The binder, a nanobody, covers a largely helical patch on an acyl carrier protein from Hymenobacteraceae. Here exposed leucine and valine side chains lie among acidic residues, with a basic stretch to one side. All structures and effects described below come from comparing predicted complexes, and none has been measured.

Target sequence: MISSTTSAPKSIAQQVVRIISKRKAIKPARLRAGSSLSRELGFDTLDVVDIILELERSFHITIPDEVPLSTVGDFVNYVSSHTPELEHNRAA

Starting nanobody: QLQLVESGGGLVQAGGSLRLSCTASGSIGPSGWFRQGPGKEREFVAVISGDGGKTYYVDSVKGRFTISRDNAKNTLYLQMNSLKSEDTAVYYCAAHPILPSRKTYWGKGTRVTVSS

Backbone model:
């Protein structure tokens, strides 16, 4: 028995959460929009740089060092607002 | 176990330059320099992505310090120019492994003293 249902295109939020989850070995349930990177997830500056690079590669965007990134939602919001073709989500 | 060894610290007059090196016992991913001045908490100074394509600096060192890496040598560098007395600190190398991990490896530090 195999799933015959093609997965719906993942939202940008789902894609960002998956990248962080795989990159940092954190269960997705801990990665809510309000999750504080430093206080709740224990991220240091090295964690943030690592995630930034992977997001830049995955979404073909640039994330300048002036962007304030305090929560998981901050990543999601930046990627969403700087990925110009919402209807062109990358389908698996 | 990944080991990091810093070198290049010392005594230097204000306005002078130093170059710090950090050699890792194996391949490293995202890496950086942190420092702890007298009576202060450890603070970030500069960080660099694993491929070297992305760098970030604390505002107080922008334009004066340059982080770089040589992945063939598993080595991280910090070029420090126009040094000021407030740059006096123990400088620590820190790195993540290449594999997905939340583990940070730290060196034991190298002391930089900037005199007037």
């Amino acid at each position: 028995m195999i799933s015959s249902t093609t997965s719906a295109p993942k939202s940008i939020a789902q894609q960002v959460v998956r990248i962080i989850s795989k990159r940092k070995a954190i269960k997705p349930a801990r990665l809510r929009a309000g999750s504080s990177l430093s206080r709740e997830l224990g991220f240091d500056t090295l964690d943030v740089v690592d995630i930034i690079l992977e997001l830049e590669r995955s979404f073909h965007i640039t994330i300048p060092d002036e962007v304030p990134l305090s929560t998981v939602g901050d990543f999601v919001n930046y990627v969403s607002s700087h990925t110009p073709e919402l209807e062109h989500n990358r389908a698996a | 176990q990944l080991q990091l060894v810093e070198s290049g610290g010392g005594l230097v007059q204000a306005g002078g330059s130093l170059r710090l090196s950090c050699t890792a016992s194996g391949s490293i991913g995202p890496s950086g320099w942190f420092r702890q001045g007298p009576g202060k908490e450890r603070e970030f100074v500069a960080v660099i992505s694993g491929d070297g394509g992305k760098t970030y600096y604390v505002d107080s060192v922008k334009g004066r310090f340059t982080i770089s890496r040589d992945n063939a040598k598993n080595t991280l560098y910090l070029q420090m120019n126009s040094l000021k007395s407030e740059d006096t600190a123990v400088y620590y190398c820190a790195a993540h492994p290449i594999l997905p991990s939340r583990k940070t490896y730290w060196g034991k530090g190298t002391r930089v003293t900037v005199s007037s």

Residues are numbered sequentially along each chain, without an antibody scheme, and belong to the binder unless assigned to the target. Each mutant is compared with the template, the best design so far.

Q: What does Lys54Thr/Tyr56Leu, in the CDR2 region, do?

A: It is predicted to destabilize the complex. In the template, Lys54 forms a salt bridge with target Glu56, while Tyr56 lies against target Val49, Ile52 and Asp65 and hydrogen-bonds to the target backbone at Ile63. The mutant cannot be placed reliably. Losing the charge, the phenol ring or both may be responsible.

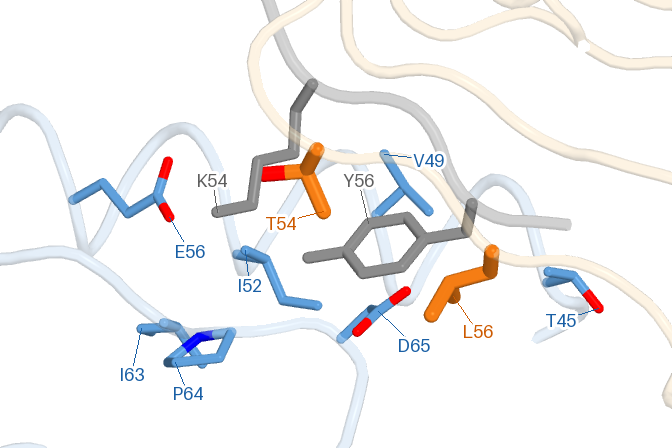
Lys54Thr/Tyr56Leu near target Val49, Glu56 and Asp65, with old side chains gray, new ones orange and target residues blue. Each close-up shows one of several predicted models, with close polar atoms joined by dashes; the text goes by what most predictions agree on, which may be fewer bonds.

Q: How does Lys54Arg/Arg102Trp, spanning CDR2 and CDR3, fare?

A: The predicted effect is positive, and this mutant becomes the template. Arg54 keeps the salt bridge to target Glu56 and rests on target Leu53. Arg102 sat near target Arg30, a like charge, whereas neutral Trp102 lies against target Lys24 and Ala25. Ser101 gains hydrogen bonds to target Arg23 and Lys24, and His96 gains one to target Asp47. Relief of repulsion may contribute, although neither mutation is tested alone.

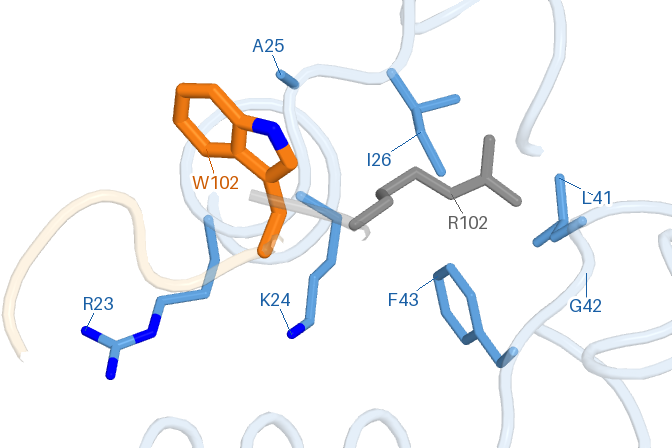
Arg102Trp beside target Arg23, Lys24, Ala25 and Ile26.

Q: What follows from Ser101Pro in CDR3?

A: This mutation is predicted to stabilize the complex and is carried forward. The serine's hydrogen bonds to target Arg23 and Lys24 disappear, and proline makes no lasting contact. However, Trp102 shifts onto target Arg23, and its backbone now hydrogen-bonds to target Lys24. Proline restricts backbone rotation, so it may help by shaping the loop.

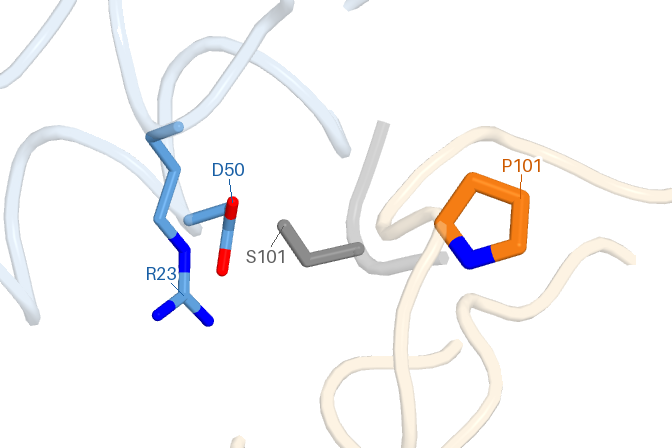
Ser101Pro with target Arg23 and Asp50.

Q: What is the effect of His96Lys/Ile98Arg, both in CDR3?

A: The predicted effect is negative. His96 contacts target Leu46, Asp47 and Asp50, with a hydrogen bond to that Asp47. Lysine makes this a salt bridge but also approaches the like charge of target Lys24, which loses its bond to the Trp102 backbone. Neither residue at position 98 engages the target consistently.

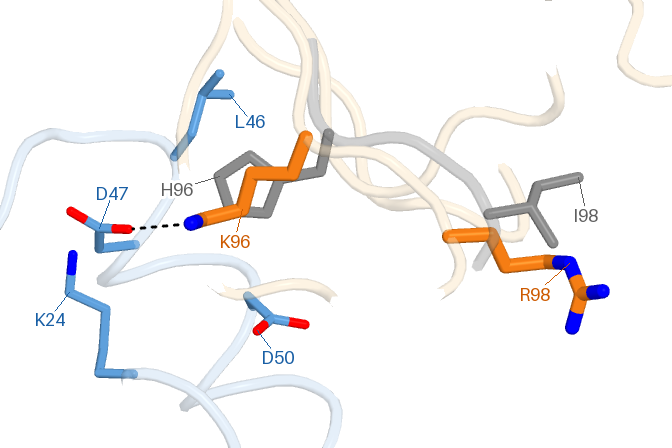
His96Lys/Ile98Arg with target Lys24, Leu46, Asp47 and Asp50.

Q: How does the complex respond to Trp102Asp?

A: The mutation is predicted to destabilize it greatly. Tryptophan's contact with target Arg23 and backbone bond to target Lys24 are lost, and the aspartate ends up near target Asp50. An acid might seem suited to basic neighbours, but here it probably trades broad packing for repulsion.

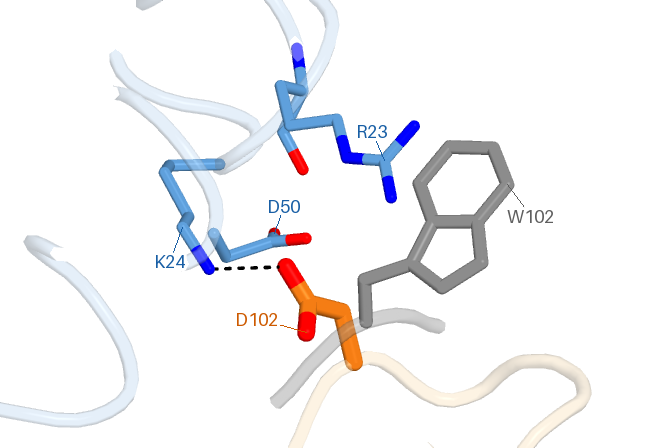
Trp102Asp with target Arg23, Lys24 and Asp50.

Q: What does His96Lys do by itself?

A: Its predicted effect is negative. Lysine keeps the histidine's three packing partners and forms a salt bridge with target Asp47, yet Trp102 moves from target Arg23 to Lys24, and Thr104 loses its packing against target Asp44. The new ion pair may not repay these nearby disturbances.

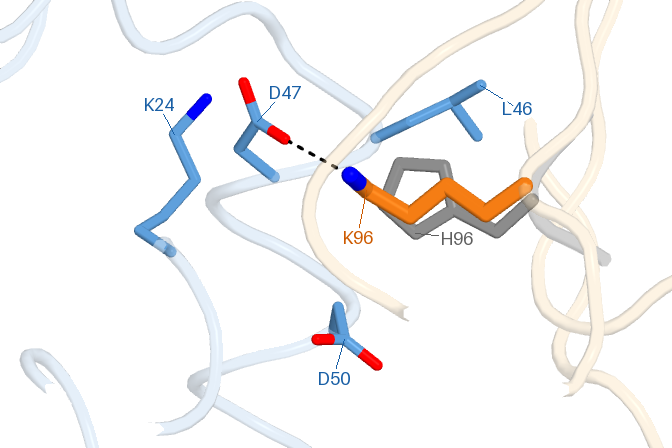
His96Lys among target Lys24, Leu46, Asp47 and Asp50.

Q: What happens with Thr104Arg, late in CDR3?

A: It is predicted to destabilize the complex. Threonine touches and hydrogen-bonds to target Asp44. Arginine forms salt bridges with target Asp44 and Asp47 and reaches target Leu46, but His96 loses its hold on that Asp47. The longer side chain seems to compete with the histidine for its partner.

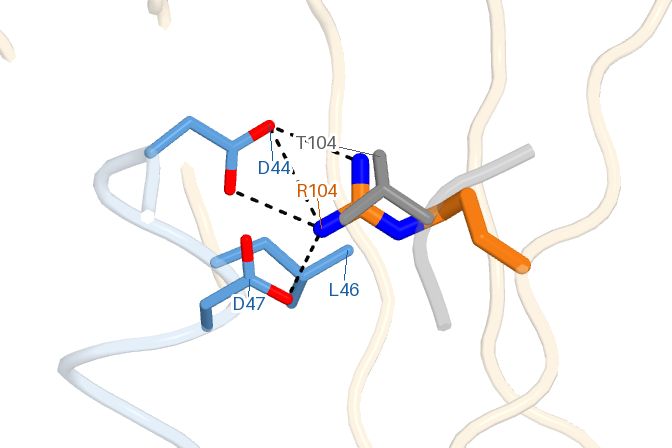
Thr104Arg beside target Asp44, Leu46 and Asp47.

Q: How does Pro30Val/Ile98Arg, in CDR1 and CDR3, compare?

A: The pair is predicted to stabilize the complex, and both mutations enter the template. Pro30 only grazed target Leu46 and Asp50, while Val30 sits against both and against target Val49. Position 98 still has no persistent contact. A branched hydrocarbon fitting this hydrophobic patch is a plausible explanation, though a contribution from Arg98 cannot be excluded.

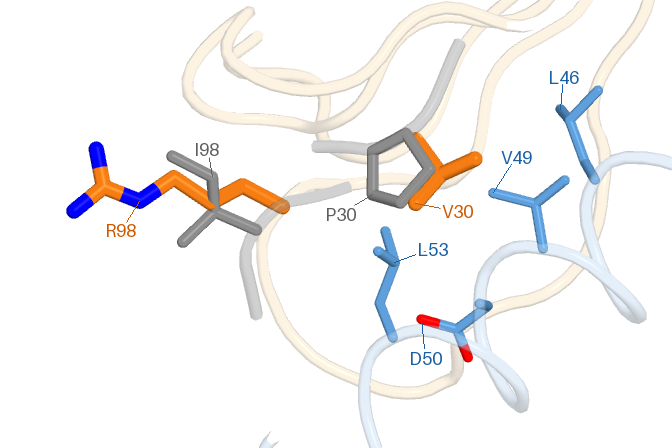
Pro30Val/Ile98Arg with target Leu46, Val49 and Asp50.

Q: What does Thr104Tyr do?

A: The predicted effect is strongly negative. Tyrosine gives up target Asp44 to lie on target Leu46 and Asp47, bonding to the leucine's backbone. His96 meanwhile loses contact with target Asp47 and Asp50. As with arginine, a large residue here appears to displace the histidine.

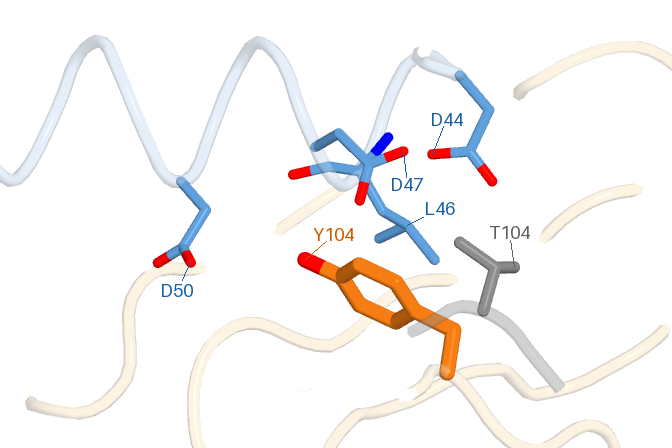
Thr104Tyr with target Asp44, Leu46, Asp47 and Asp50.

Q: What comes of Tyr56His?

A: This mutation is predicted to destabilize the complex. Tyrosine spans target Val49 and Asp65, whereas histidine gains a hydrogen bond to the aspartate but no longer reaches the valine. That suggests the hydrophobic contact is worth more than the added polar one.

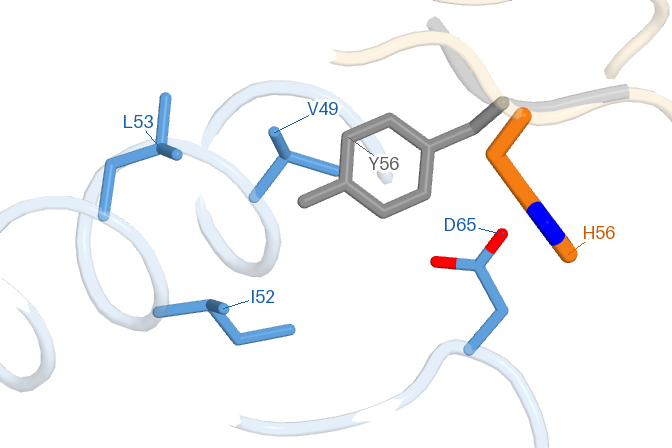
Tyr56His near target Val49 and Asp65.

Q: How does Ser31Phe in CDR1 fare?

A: It is predicted to destabilize the complex severely. Serine just brushes target Leu46, and phenylalanine finds no stable contact. The contacts do not explain so large an effect, though the ring may be too bulky for the loop's shape.

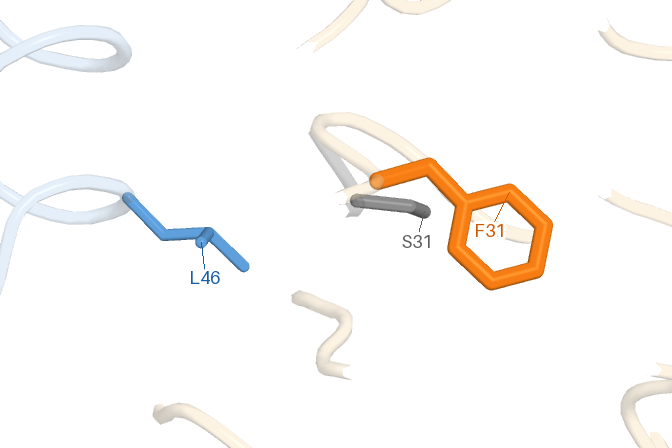
Ser31Phe with target Leu46.

Q: What is the effect of Val47Leu, in the framework before CDR2?

A: The predicted effect is negative. Leucine retains valine's contacts with target Thr45 and Val49 and adds target Leu46, while Thr104 loses its packing against target Asp44. The extra carbon may nudge a closely fitted surface out of position.

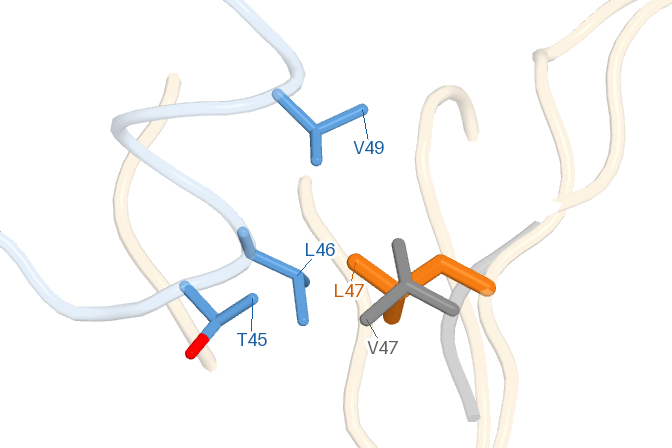
Val47Leu against target Thr45, Leu46 and Val49.

Q: What happens with Ser31Ala/His96Lys?

A: The predicted effect is neutral, so the template stays. Alanine, like serine, only skims target Leu46. Lys96 again pairs with target Asp47 close to target Lys24, and Trp102 leaves target Arg23 for target Lys22 and Lys24. Alanine may offset the lysine's earlier cost, but the template has also changed since then.

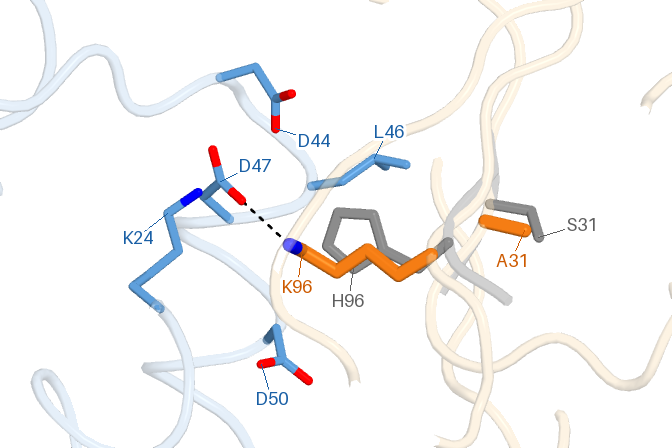
Ser31Ala/His96Lys with target Lys24, Leu46 and Asp47.

Q: What follows from Ala95Tyr/His96Pro, at the start of CDR3?

A: The predicted effect is strongly negative, and no dependable binding arrangement emerges. In the template, Ala95 lies at the edge of target Leu46, and His96 bonds to target Asp47. Proline cannot supply that bond and tyrosine needs far more room, so either could be responsible.

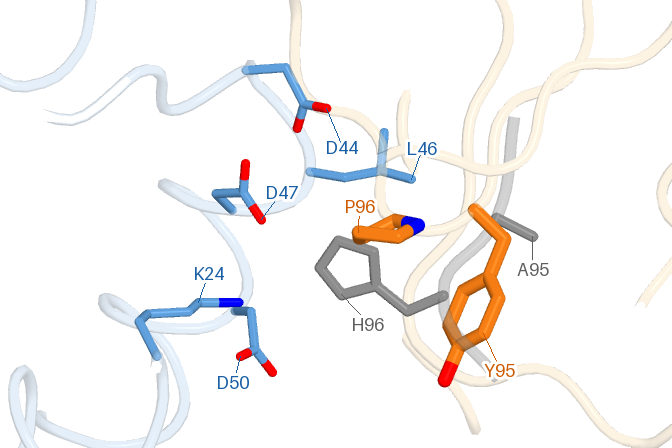
Ala95Tyr/His96Pro laid onto the template's pose, near target Leu46, Asp47 and Asp50.

Q: How does Val30Trp/Ser31Trp compare?

A: It is predicted to destabilize the complex greatly, leaving the nanobody's position uncertain. Val30 fits against target Leu46, Val49 and Asp50, with Ser31 at the margin. Two indole rings probably exceed the available space, despite the hydrophobic surroundings.

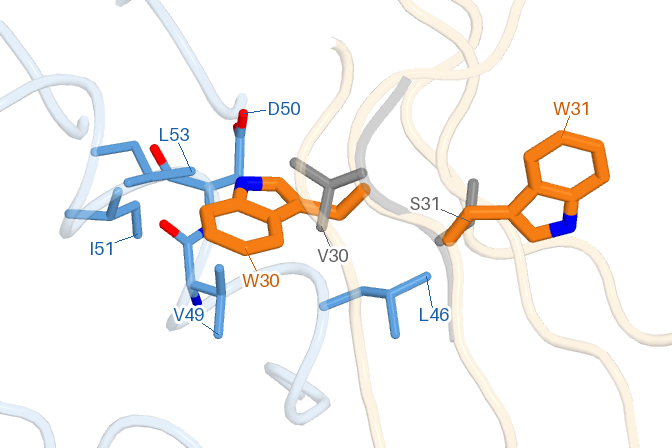
Val30Trp/Ser31Trp laid onto the template's pose, near target Leu46, Val49 and Asp50.

Q: What does Gly32Ile, at the end of CDR1, do?

A: Its predicted effect is sharply negative. Glycine makes only glancing contact with target Leu46, and the mutant has no well-defined placement. Having no side chain here may be what leaves room for the target's leucine.

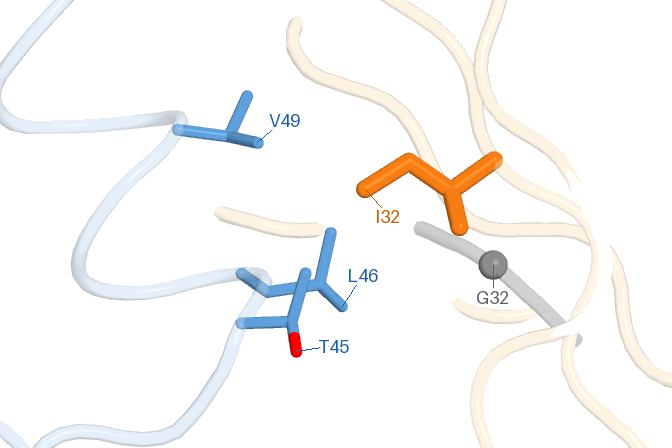
Gly32Ile with target Thr45, Leu46 and Val49.

Q: What comes of Arg54Ser/Tyr56Gly?

A: The pair is predicted to destabilize the complex severely. Arg54's salt bridge with target Glu56 and Tyr56's contact with target Val49 vanish, leaving only faint contacts with target Leu53 and Asp65. His96 also loses packing against target Asp47. The short replacements apparently cannot reach across the interface.

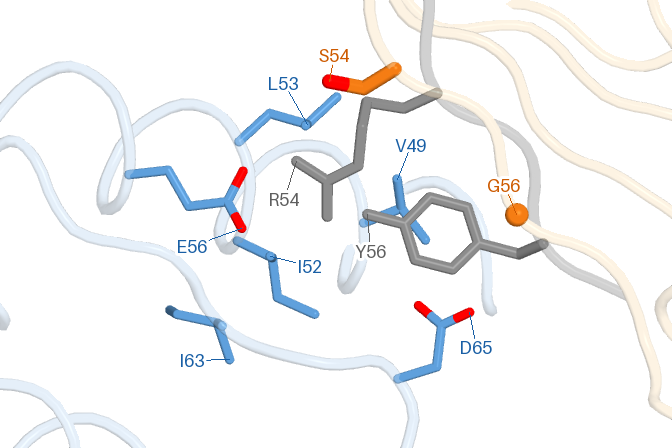
Arg54Ser/Tyr56Gly with target Val49, Leu53, Glu56 and Asp65.

Q: How does Ala95Leu/Trp102Asp fare?

A: The predicted effect is strongly negative. Leu95 lacks even alanine's light contact with target Leu46. Asp102 scarcely reaches target Arg23 and loses the backbone bond to target Lys24. Trp102Asp was very costly alone, so the leucine's share is unclear.

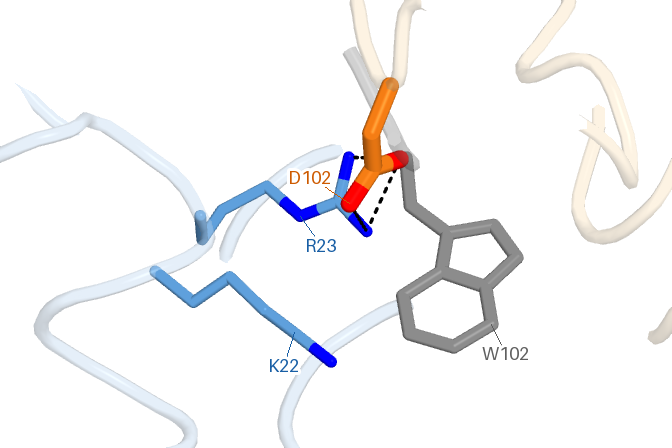
Trp102Asp near target Lys22 and Arg23, with the template laid onto the mutant's pose.

Q: What is the effect of Tyr56Trp/Trp102Tyr?

A: Predicted stability is essentially unchanged, and the template is retained. Trp56 keeps target Val49 and Asp65, hydrogen-bonds to the latter and takes over target Leu53 from Arg54, which gains a salt bridge to target Asp65. Tyr102 reproduces tryptophan's contacts with target Arg23 and Lys24. The two large aromatics seem interchangeable, at least when swapped together.

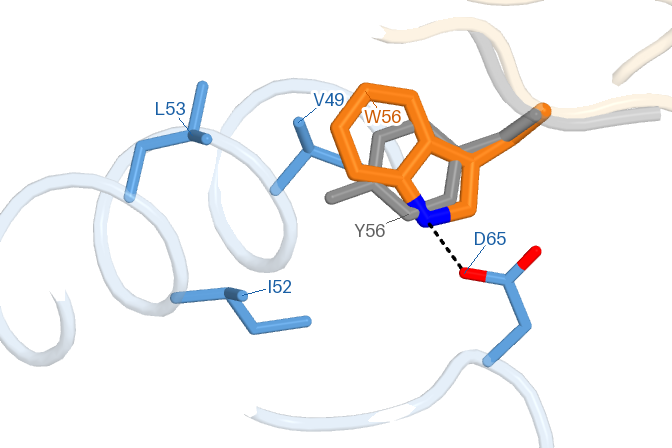
Tyr56Trp against target Val49, Leu53 and Asp65.

The best design overall carries Pro30Val/Lys54Arg/Ile98Arg/Ser101Pro/Arg102Trp, and its complex is predicted to be far more stable than the starting one, with a confidently modelled interface.

Final nanobody: QLQLVESGGGLVQAGGSLRLSCTASGSIGVSGWFRQGPGKEREFVAVISGDGGRTYYVDSVKGRFTISRDNAKNTLYLQMNSLKSEDTAVYYCAAHPRLPPWKTYWGKGTRVTVSS

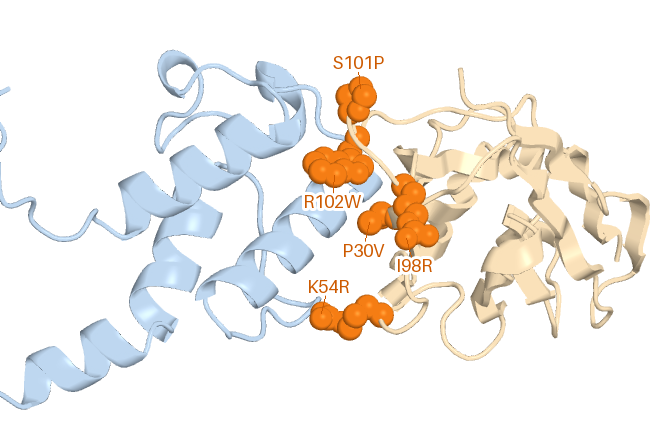
The final complex, with the target pale blue, the binder pale orange and the mutated side chains as orange spheres.

Against this target, the predictions favor a close hydrophobic fit over target Thr45, Leu46 and Val49, supplied by the binder's compact Val30 and Val47 together with Phe34 and Phe44. Around that centre they favor a partner for the acids: His96 for target Asp47, the short Thr104 for target Asp44, and a long basic residue at 54 for target Glu56. Large aromatics suit position 56, over target Val49 and Asp65, and position 102, against target Arg23, with proline preferred at 101.

The predictions argue against bulk at binder positions 31, 32 and 104, and possibly at 30 and 95. They also disfavor lengthening Val47, shrinking Tyr56 or placing an acid at 102. An extra salt bridge or hydrogen bond brings no predicted gain in these mutants when it displaces His96 or gives up packing on target Val49.